The starting design was an antibody Fv that had no well-defined placement on its target, a PepSY domain-containing protein from the Rhizobium/Agrobacterium group. All structures and changes in binding described here were computed, and none was checked by experiment.

Target sequence: MVRPQVLDGVKSGRYRSLREVLANVNMPEGSRLIDVDLRHMTGGDFYLLTIKDVSGRFRTLKVDARTGKPP

Starting design: VH: EVQLVESGGGLVQPGGSLRLSCAASGFTFSSYAMTWVRQAPGKGLEWVSYINSGGSKIYYADSVKGRFTISRDNSKNTLYLQMNSLRAEDTAVYYCARLTKSYYGESIDVWGQGTLVTVSS VL: DIQMTQSPSSLSASVGDRVTITCQASQDIFGMLNWYQQKPGKAPKLLIYDTDTLHTGVPSRFSGSGSGTDFTFTISSLQPEDIATYYCQQDLNFRITFGQGTKVEIK

A model of the two together, with the target as the first chain:
Amino acid sequence: MVRPQVLDGVKSGRYRSLREVLANVNMPEGSRLIDVDLRHMTGGDFYLLTIKDVSGRFRTLKVDARTGKPP
Amino acid sequence: EVQLVESGGGLVQPGGSLRLSCAASGFTFSSYAMTWVRQAPGKGLEWVSYINSGGSKIYYADSVKGRFTISRDNSKNTLYLQMNSLRAEDTAVYYCARLTKSYYGESIDVWGQGTLVTVSS
Amino acid sequence: DIQMTQSPSSLSASVGDRVTITCQASQDIFGMLNWYQQKPGKAPKLLIYDTDTLHTGVPSRFSGSGSGTDFTFTISSLQPEDIATYYCQQDLNFRITFGQGTKVEIK
């Protein structure tokens, strides 16, 4: 949980906001967001978005936090 | 048909150099990240290097860092691996491979046939 | 680095048998796990990505499951053409790592 880091990065313009990211990700219809984590990995900073689809299956999406796009 | 074709393998002495090439066809090469994966005789798969679609992000396995250089020429649809200071443990089949572009990760969905590099006295 | 431990290293089974291979990651990889098939003398090919999603054209007898650090690959009814070595692979970060491989043979 890095909520202060995320808030600071979004406010400074370093990271795309979660609203911006969710608008672009085009999640499968009926999916809902369960969790968001920010990871500092070799190669950049990534949001890990946990979603639950209509069948009840959990999947994790990896989003470049700086661009809002796939890695 | 999507294809990756490696070339440039061969026999080389320790301390020598080789340059591998990988010709891509059947897809928009400039849109995909690429990787090299090697396999020593009788052994498993070992990741070697990564380059993103534009060439601005490049990463290496620790075993080859400082000796190998990955590059790409998007105008020629070609991926390269320059291998310097070769050692016996670099003996392997080298595969050129394409990474998927997805929020679900970067799996390897296309592999070349491989080219053999043998490093021996 | 994220280590991937695959077991068994080899197995022998009869045509029609259910075959199960396991793969354990050294840390949570959030389901970012792929399975590859490599037939003797050939390049690997992708079978399953994102834990349980079959790649296009892969027969339904292949399946995957798991979460966290523990993953399973299953062939529901082994066929002669399934003689191969199978690898798991994580792609949580760009430093890709593979399991050691499992060689599957027919009795």

HC and LC mark the binder's heavy and light chains, each numbered sequentially rather than by an antibody scheme. Residues without a chain label belong to the target.

HC Y103S, in CDR-H3, was a poorer predicted binder than the starting design. It exchanged a large aromatic side chain for a small polar one, but neither version docked reliably enough for contacts to explain the result.

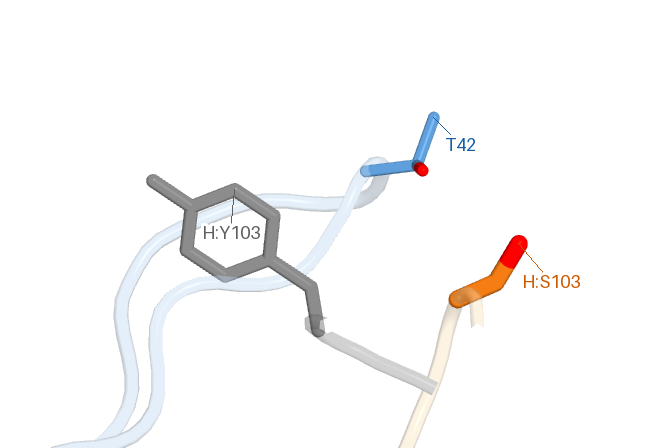
HC Y103S near target T42, with the old binder overlaid on the new pose, the old side chain gray, the new one orange and the target blue. Dashes in these pictures mark polar contacts in a single prediction; the text follows the consensus of the predictions, so the two can differ.

LC L92E, in CDR-L3, also gave a poorer predicted binder. A negative charge took the place of a hydrophobic side chain, and the placement of the Fv remained uncertain.

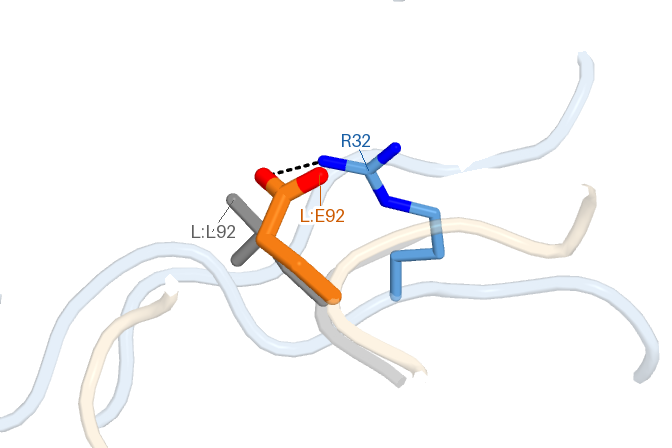
LC L92E near target R32, with the old binder overlaid on the new pose.

With LC D50L, in CDR-L2, predicted binding was poorer. This was the opposite kind of exchange, from acidic to hydrophobic, and it too left no dependable contacts to interpret.

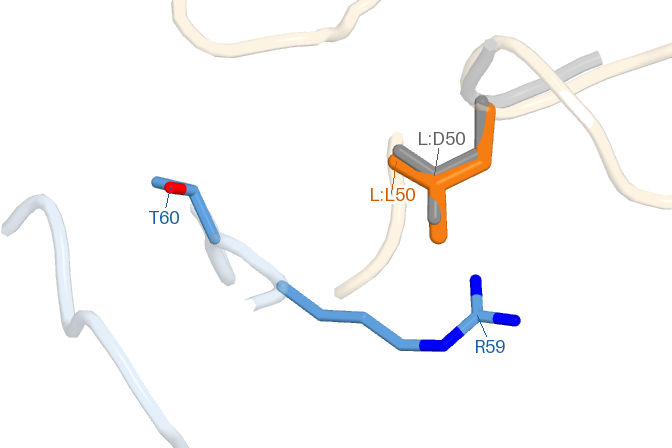
LC D50L with target R59 and T60.

The CDR-L3 replacement LC F94N made a poorer predicted binder. Trading the phenyl ring for a small amide did not settle the pose, and the starting design remained the current lead.

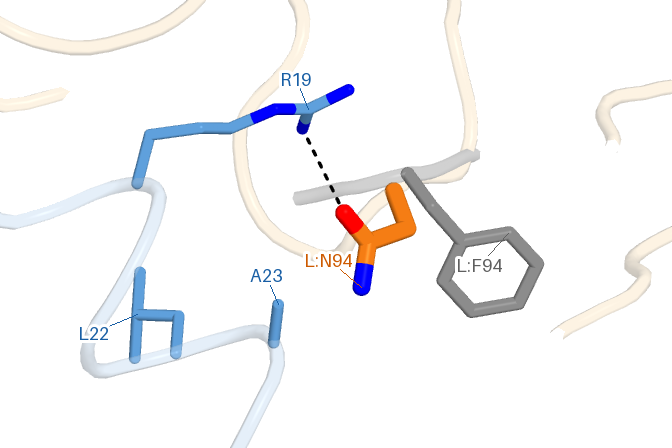
LC F94N near target R19, L22 and A23, with the old binder overlaid on the new pose.

LC M32F, in CDR-L1, was a better predicted binder and became the current lead. The Fv now took a definite position, with the new ring against T60, L61 and K62 on a target strand. A flat, rigid ring probably suited this surface better than flexible methionine did.

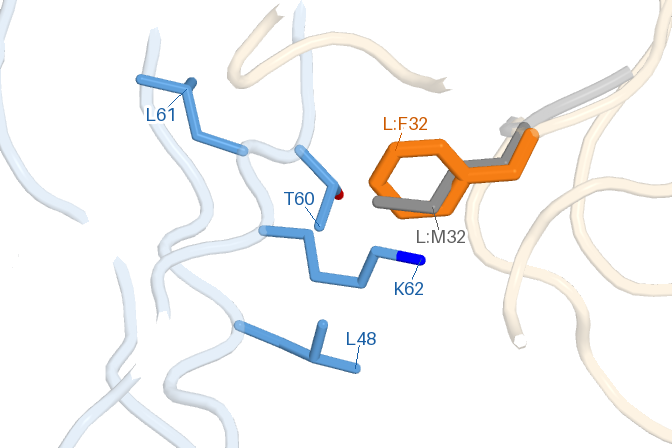
LC M32F with target L48, T60, L61 and K62.

HC Y103S, repeated on this background, was a far poorer predicted binder. In the current lead, the tyrosine lay among V25, L61, V63, K69 and P70 and hydrogen-bonded to the G68 backbone, while its main chain paired with that of K62. With serine the defined pose disappeared, probably because so small a side chain could not fill this largely hydrophobic site.

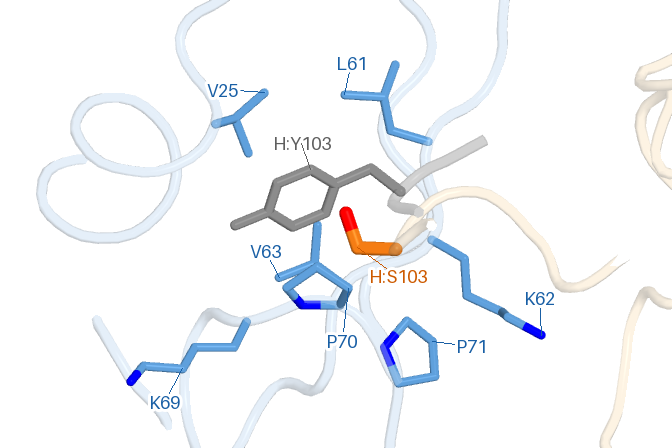
HC Y103S overlaid on the earlier pose, with target V25, L61, V63, K69 and P70.

HC Y103D likewise produced a far poorer predicted binder, with no reliable placement. Aspartate removed the ring and would have brought a charge among the nonpolar side chains of V25, L61 and V63, where shedding water is costly.

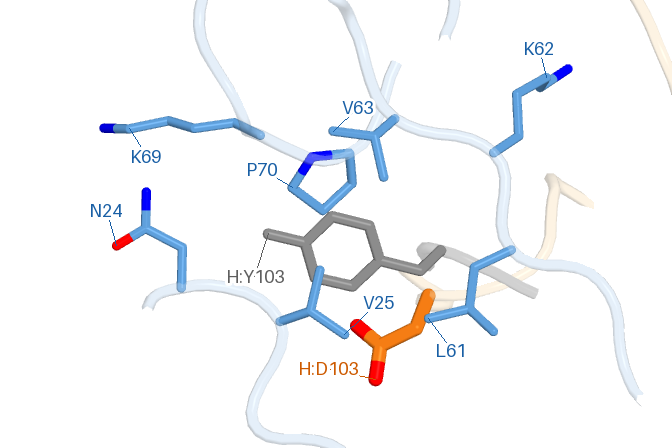
HC Y103D overlaid on the earlier pose, with target V25, L61, V63, K69 and P70.

One position earlier in CDR-H3, HC S102T gave a far poorer predicted binder. The serine had only grazed P70 and P71, yet an added methyl group was enough to unsettle the complex. Those light contacts did not explain so large a loss, though a branched side chain may have disturbed the loop carrying HC Y103.

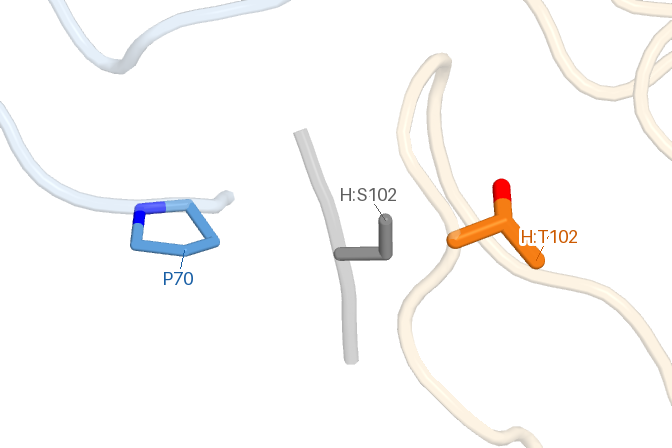
HC S102T overlaid on the earlier pose, with target P70.

Predicted binding was far poorer with HC Y103E, and the pose was again lost. Glutamate reaches farther than aspartate, but the extra length apparently could not make up for a missing ring and a charge in nonpolar surroundings.

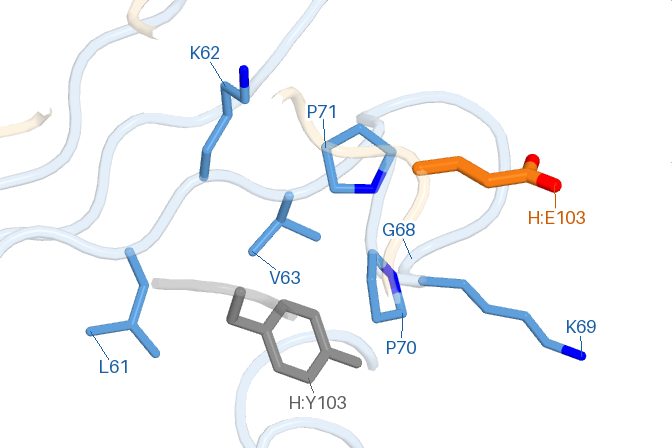
HC Y103E overlaid on the earlier pose, with target L61, V63, G68, K69 and P70.

LC F32Y was a far poorer predicted binder. It added only a hydroxyl to the ring lying on T60, L61 and K62, but the Fv no longer docked consistently. The site may have offered that group neither room nor a hydrogen-bond partner.

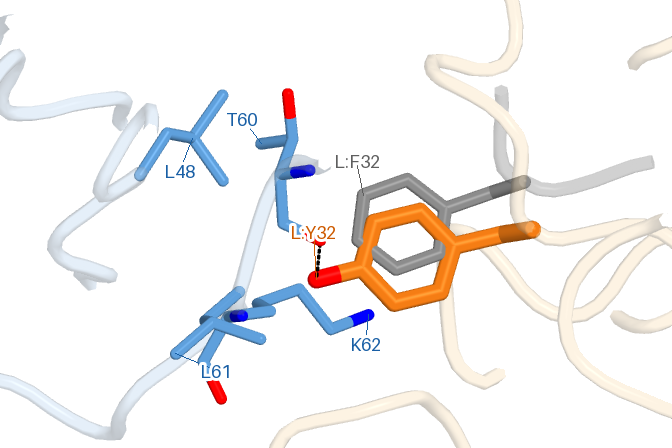
LC F32Y with target L48, T60, L61 and K62.

LC D91Q, in CDR-L3, was a comparable predicted binder and was not kept. Both aspartate and glutamine hydrogen-bonded to K62 through their main chain, which probably explained why removing the charge mattered little.

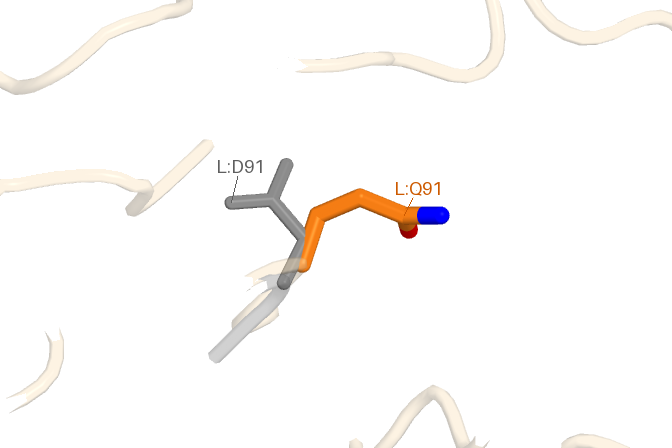
LC D91Q, with no target residue close enough to be drawn.

LC F94L gave a far better predicted binder and joined LC M32F in the current lead. Phenylalanine had touched T42, G43, F46 and P71. Leucine kept only the loop residues T42 and G43, while HC E106 came to rest against P71. Since asparagine had fared poorly here, albeit before the pose settled, the position seemed to suit a side chain that was smaller than phenylalanine but still hydrophobic.

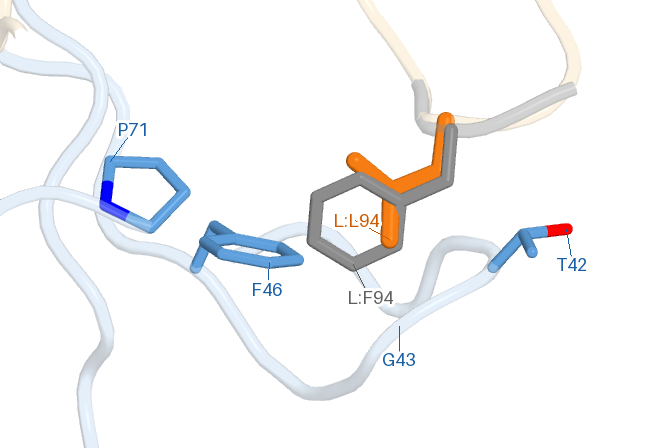
LC F94L with target T42, G43, F46 and P71.

HC Y103Q was a far poorer predicted binder, although this variant held a defined pose. Glutamine kept L61, P70 and the main-chain bond to K62, and it reached N26, hydrogen-bonding to its backbone. It gave up V25, V63, K69 and the bond to G68, while HC E106 lost P71 and LC F32 lost L61. Because glutamine is neutral, the result suggested that the missing ring was the problem common to all the replacements here.

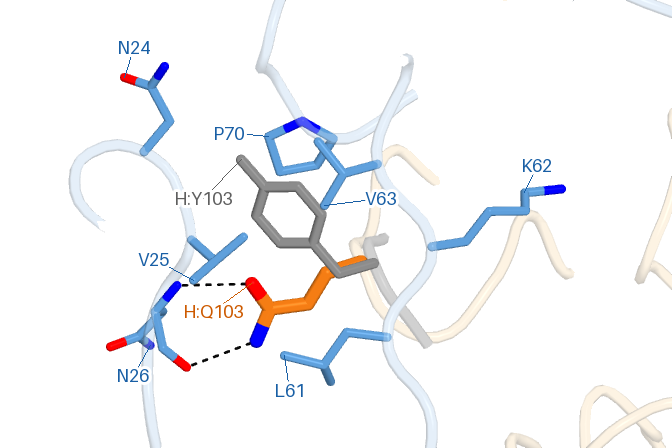
HC Y103Q with target V25, N26, L61, K62, V63 and P70.

Next door in CDR-H3, HC Y104W made a poorer predicted binder. Tyrosine had rested on L61 alone, whereas tryptophan spread over R59, T60 and L61. The wider contact did not account for the decline, though the bulkier ring may have fitted awkwardly.

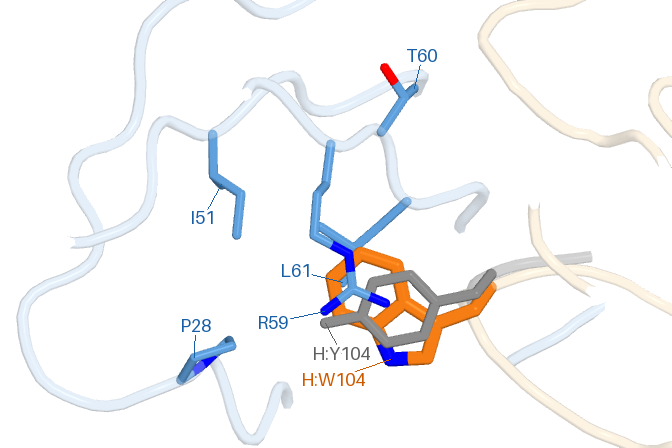
HC Y104W with target P28, I51, R59, T60 and L61.

LC D50W was a better predicted binder and was carried into the current lead. Aspartate had formed a salt bridge with R59. Tryptophan instead lay against R59 and L61 and hydrogen-bonded to the T60 backbone, while its own main chain bonded to R59. An indole can both cover a surface and donate a hydrogen bond, which plausibly outweighed the lost charge pair. Leucine lacks that donor, although its earlier result came from a design with no settled pose.

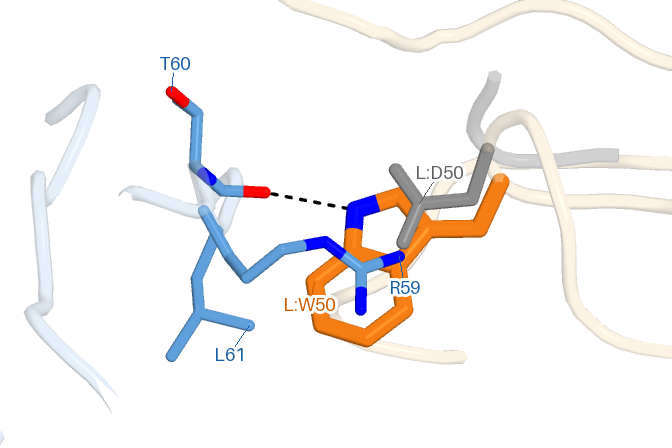
LC D50W with target R59, T60 and L61.

LC T53L, also in CDR-L2, left predicted binding about the same and was not retained. Threonine had only brushed R59, and leucine made no lasting contact, as might be expected at the rim of an interface.

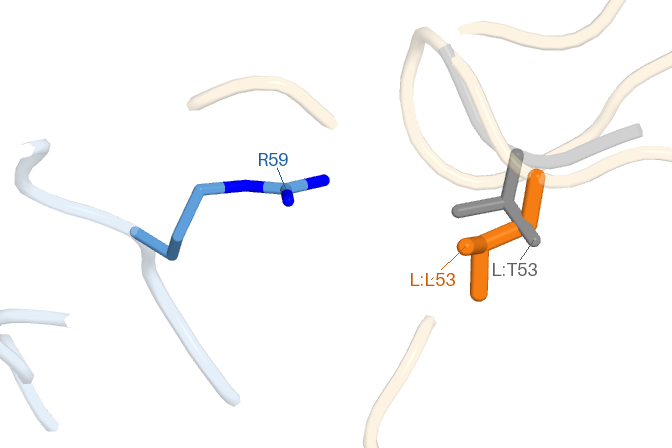
LC T53L with target R59.

The reversion LC L94F yielded a poorer predicted binder. The ring regained F46 and P71 alongside T42 and G43, so leucine was again preferred despite touching less of the target. The contacts alone did not show why.

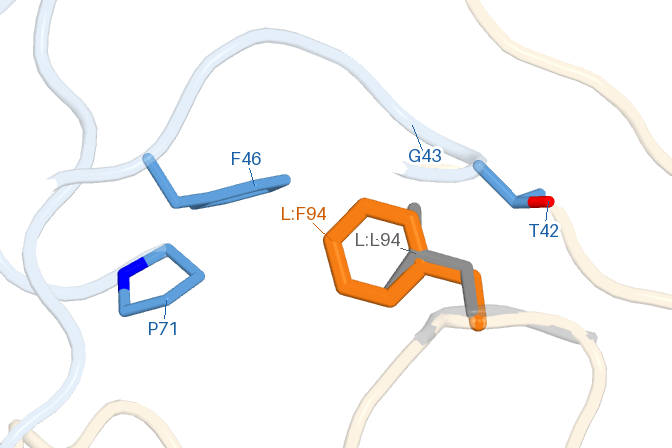
LC L94F with target T42, G43, F46 and P71.

With LC F32W, the Fv was a far poorer predicted binder. Tryptophan still met T60, L61 and K62, and HC Y104 gained a contact with P28, so no lost contact explained the drop. Taken with the methionine and tyrosine results, it suggested a site closely matched to a plain phenyl ring.

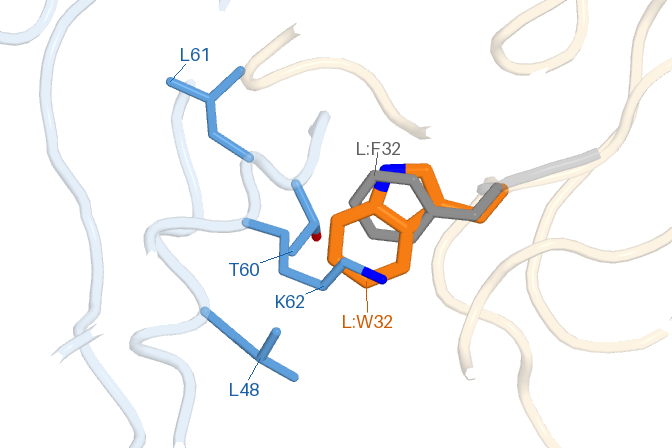
LC F32W with target L48, T60, L61 and K62.

The best design overall was LC M32F + LC D50W + LC F94L. It was a far better predicted binder than the starting design and had a confidently modelled interface.

Final design: VH: EVQLVESGGGLVQPGGSLRLSCAASGFTFSSYAMTWVRQAPGKGLEWVSYINSGGSKIYYADSVKGRFTISRDNSKNTLYLQMNSLRAEDTAVYYCARLTKSYYGESIDVWGQGTLVTVSS VL: DIQMTQSPSSLSASVGDRVTITCQASQDIFGFLNWYQQKPGKAPKLLIYWTDTLHTGVPSRFSGSGSGTDFTFTISSLQPEDIATYYCQQDLNLRITFGQGTKVEIK

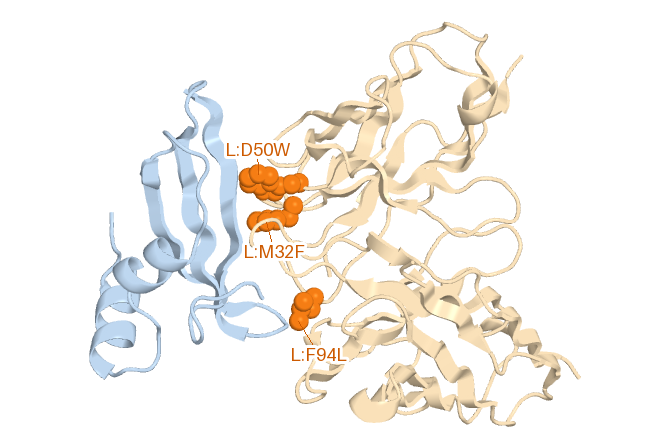
The whole final complex, with the target pale blue, the binder pale orange and the side chains that differ from the start as orange spheres.

The predictions favored a binder that covered the target strand from R59 to V63 with aromatic rings, each suited to its own site. That meant tyrosine at HC 103 for the hydrophobic patch around V25, L61, V63 and P70, and phenylalanine at LC 32 over T60 to K62. It also meant tryptophan at LC 50 against R59 and L61, and tyrosine rather than tryptophan at HC 104. At the T42 and G43 loop, they favored a medium-sized hydrophobic side chain, leucine, at LC 94.

Other contacts surrounded this core, though most were never varied in a defined pose. K62 formed a salt bridge with HC E106 and hydrogen bonds with the main chains of HC Y103, LC D91 and LC L92, while LC D52 paired with R57 and R59. LC F30 covered R39, L48 and T60, LC L92 and LC N93 met M41, and HC K57, HC Y59 and LC R95 lined the T42 and G43 loop.

LC 91 and LC 53 each tolerated the replacement tried. The predictions disfavored small, acidic or amide side chains at HC 103, threonine at HC 102, and a hydroxyl or larger ring at LC 32. They also argued against adding bulk merely to touch more of the target, since wider contact at both HC 104 and LC 94 came with poorer predicted binding.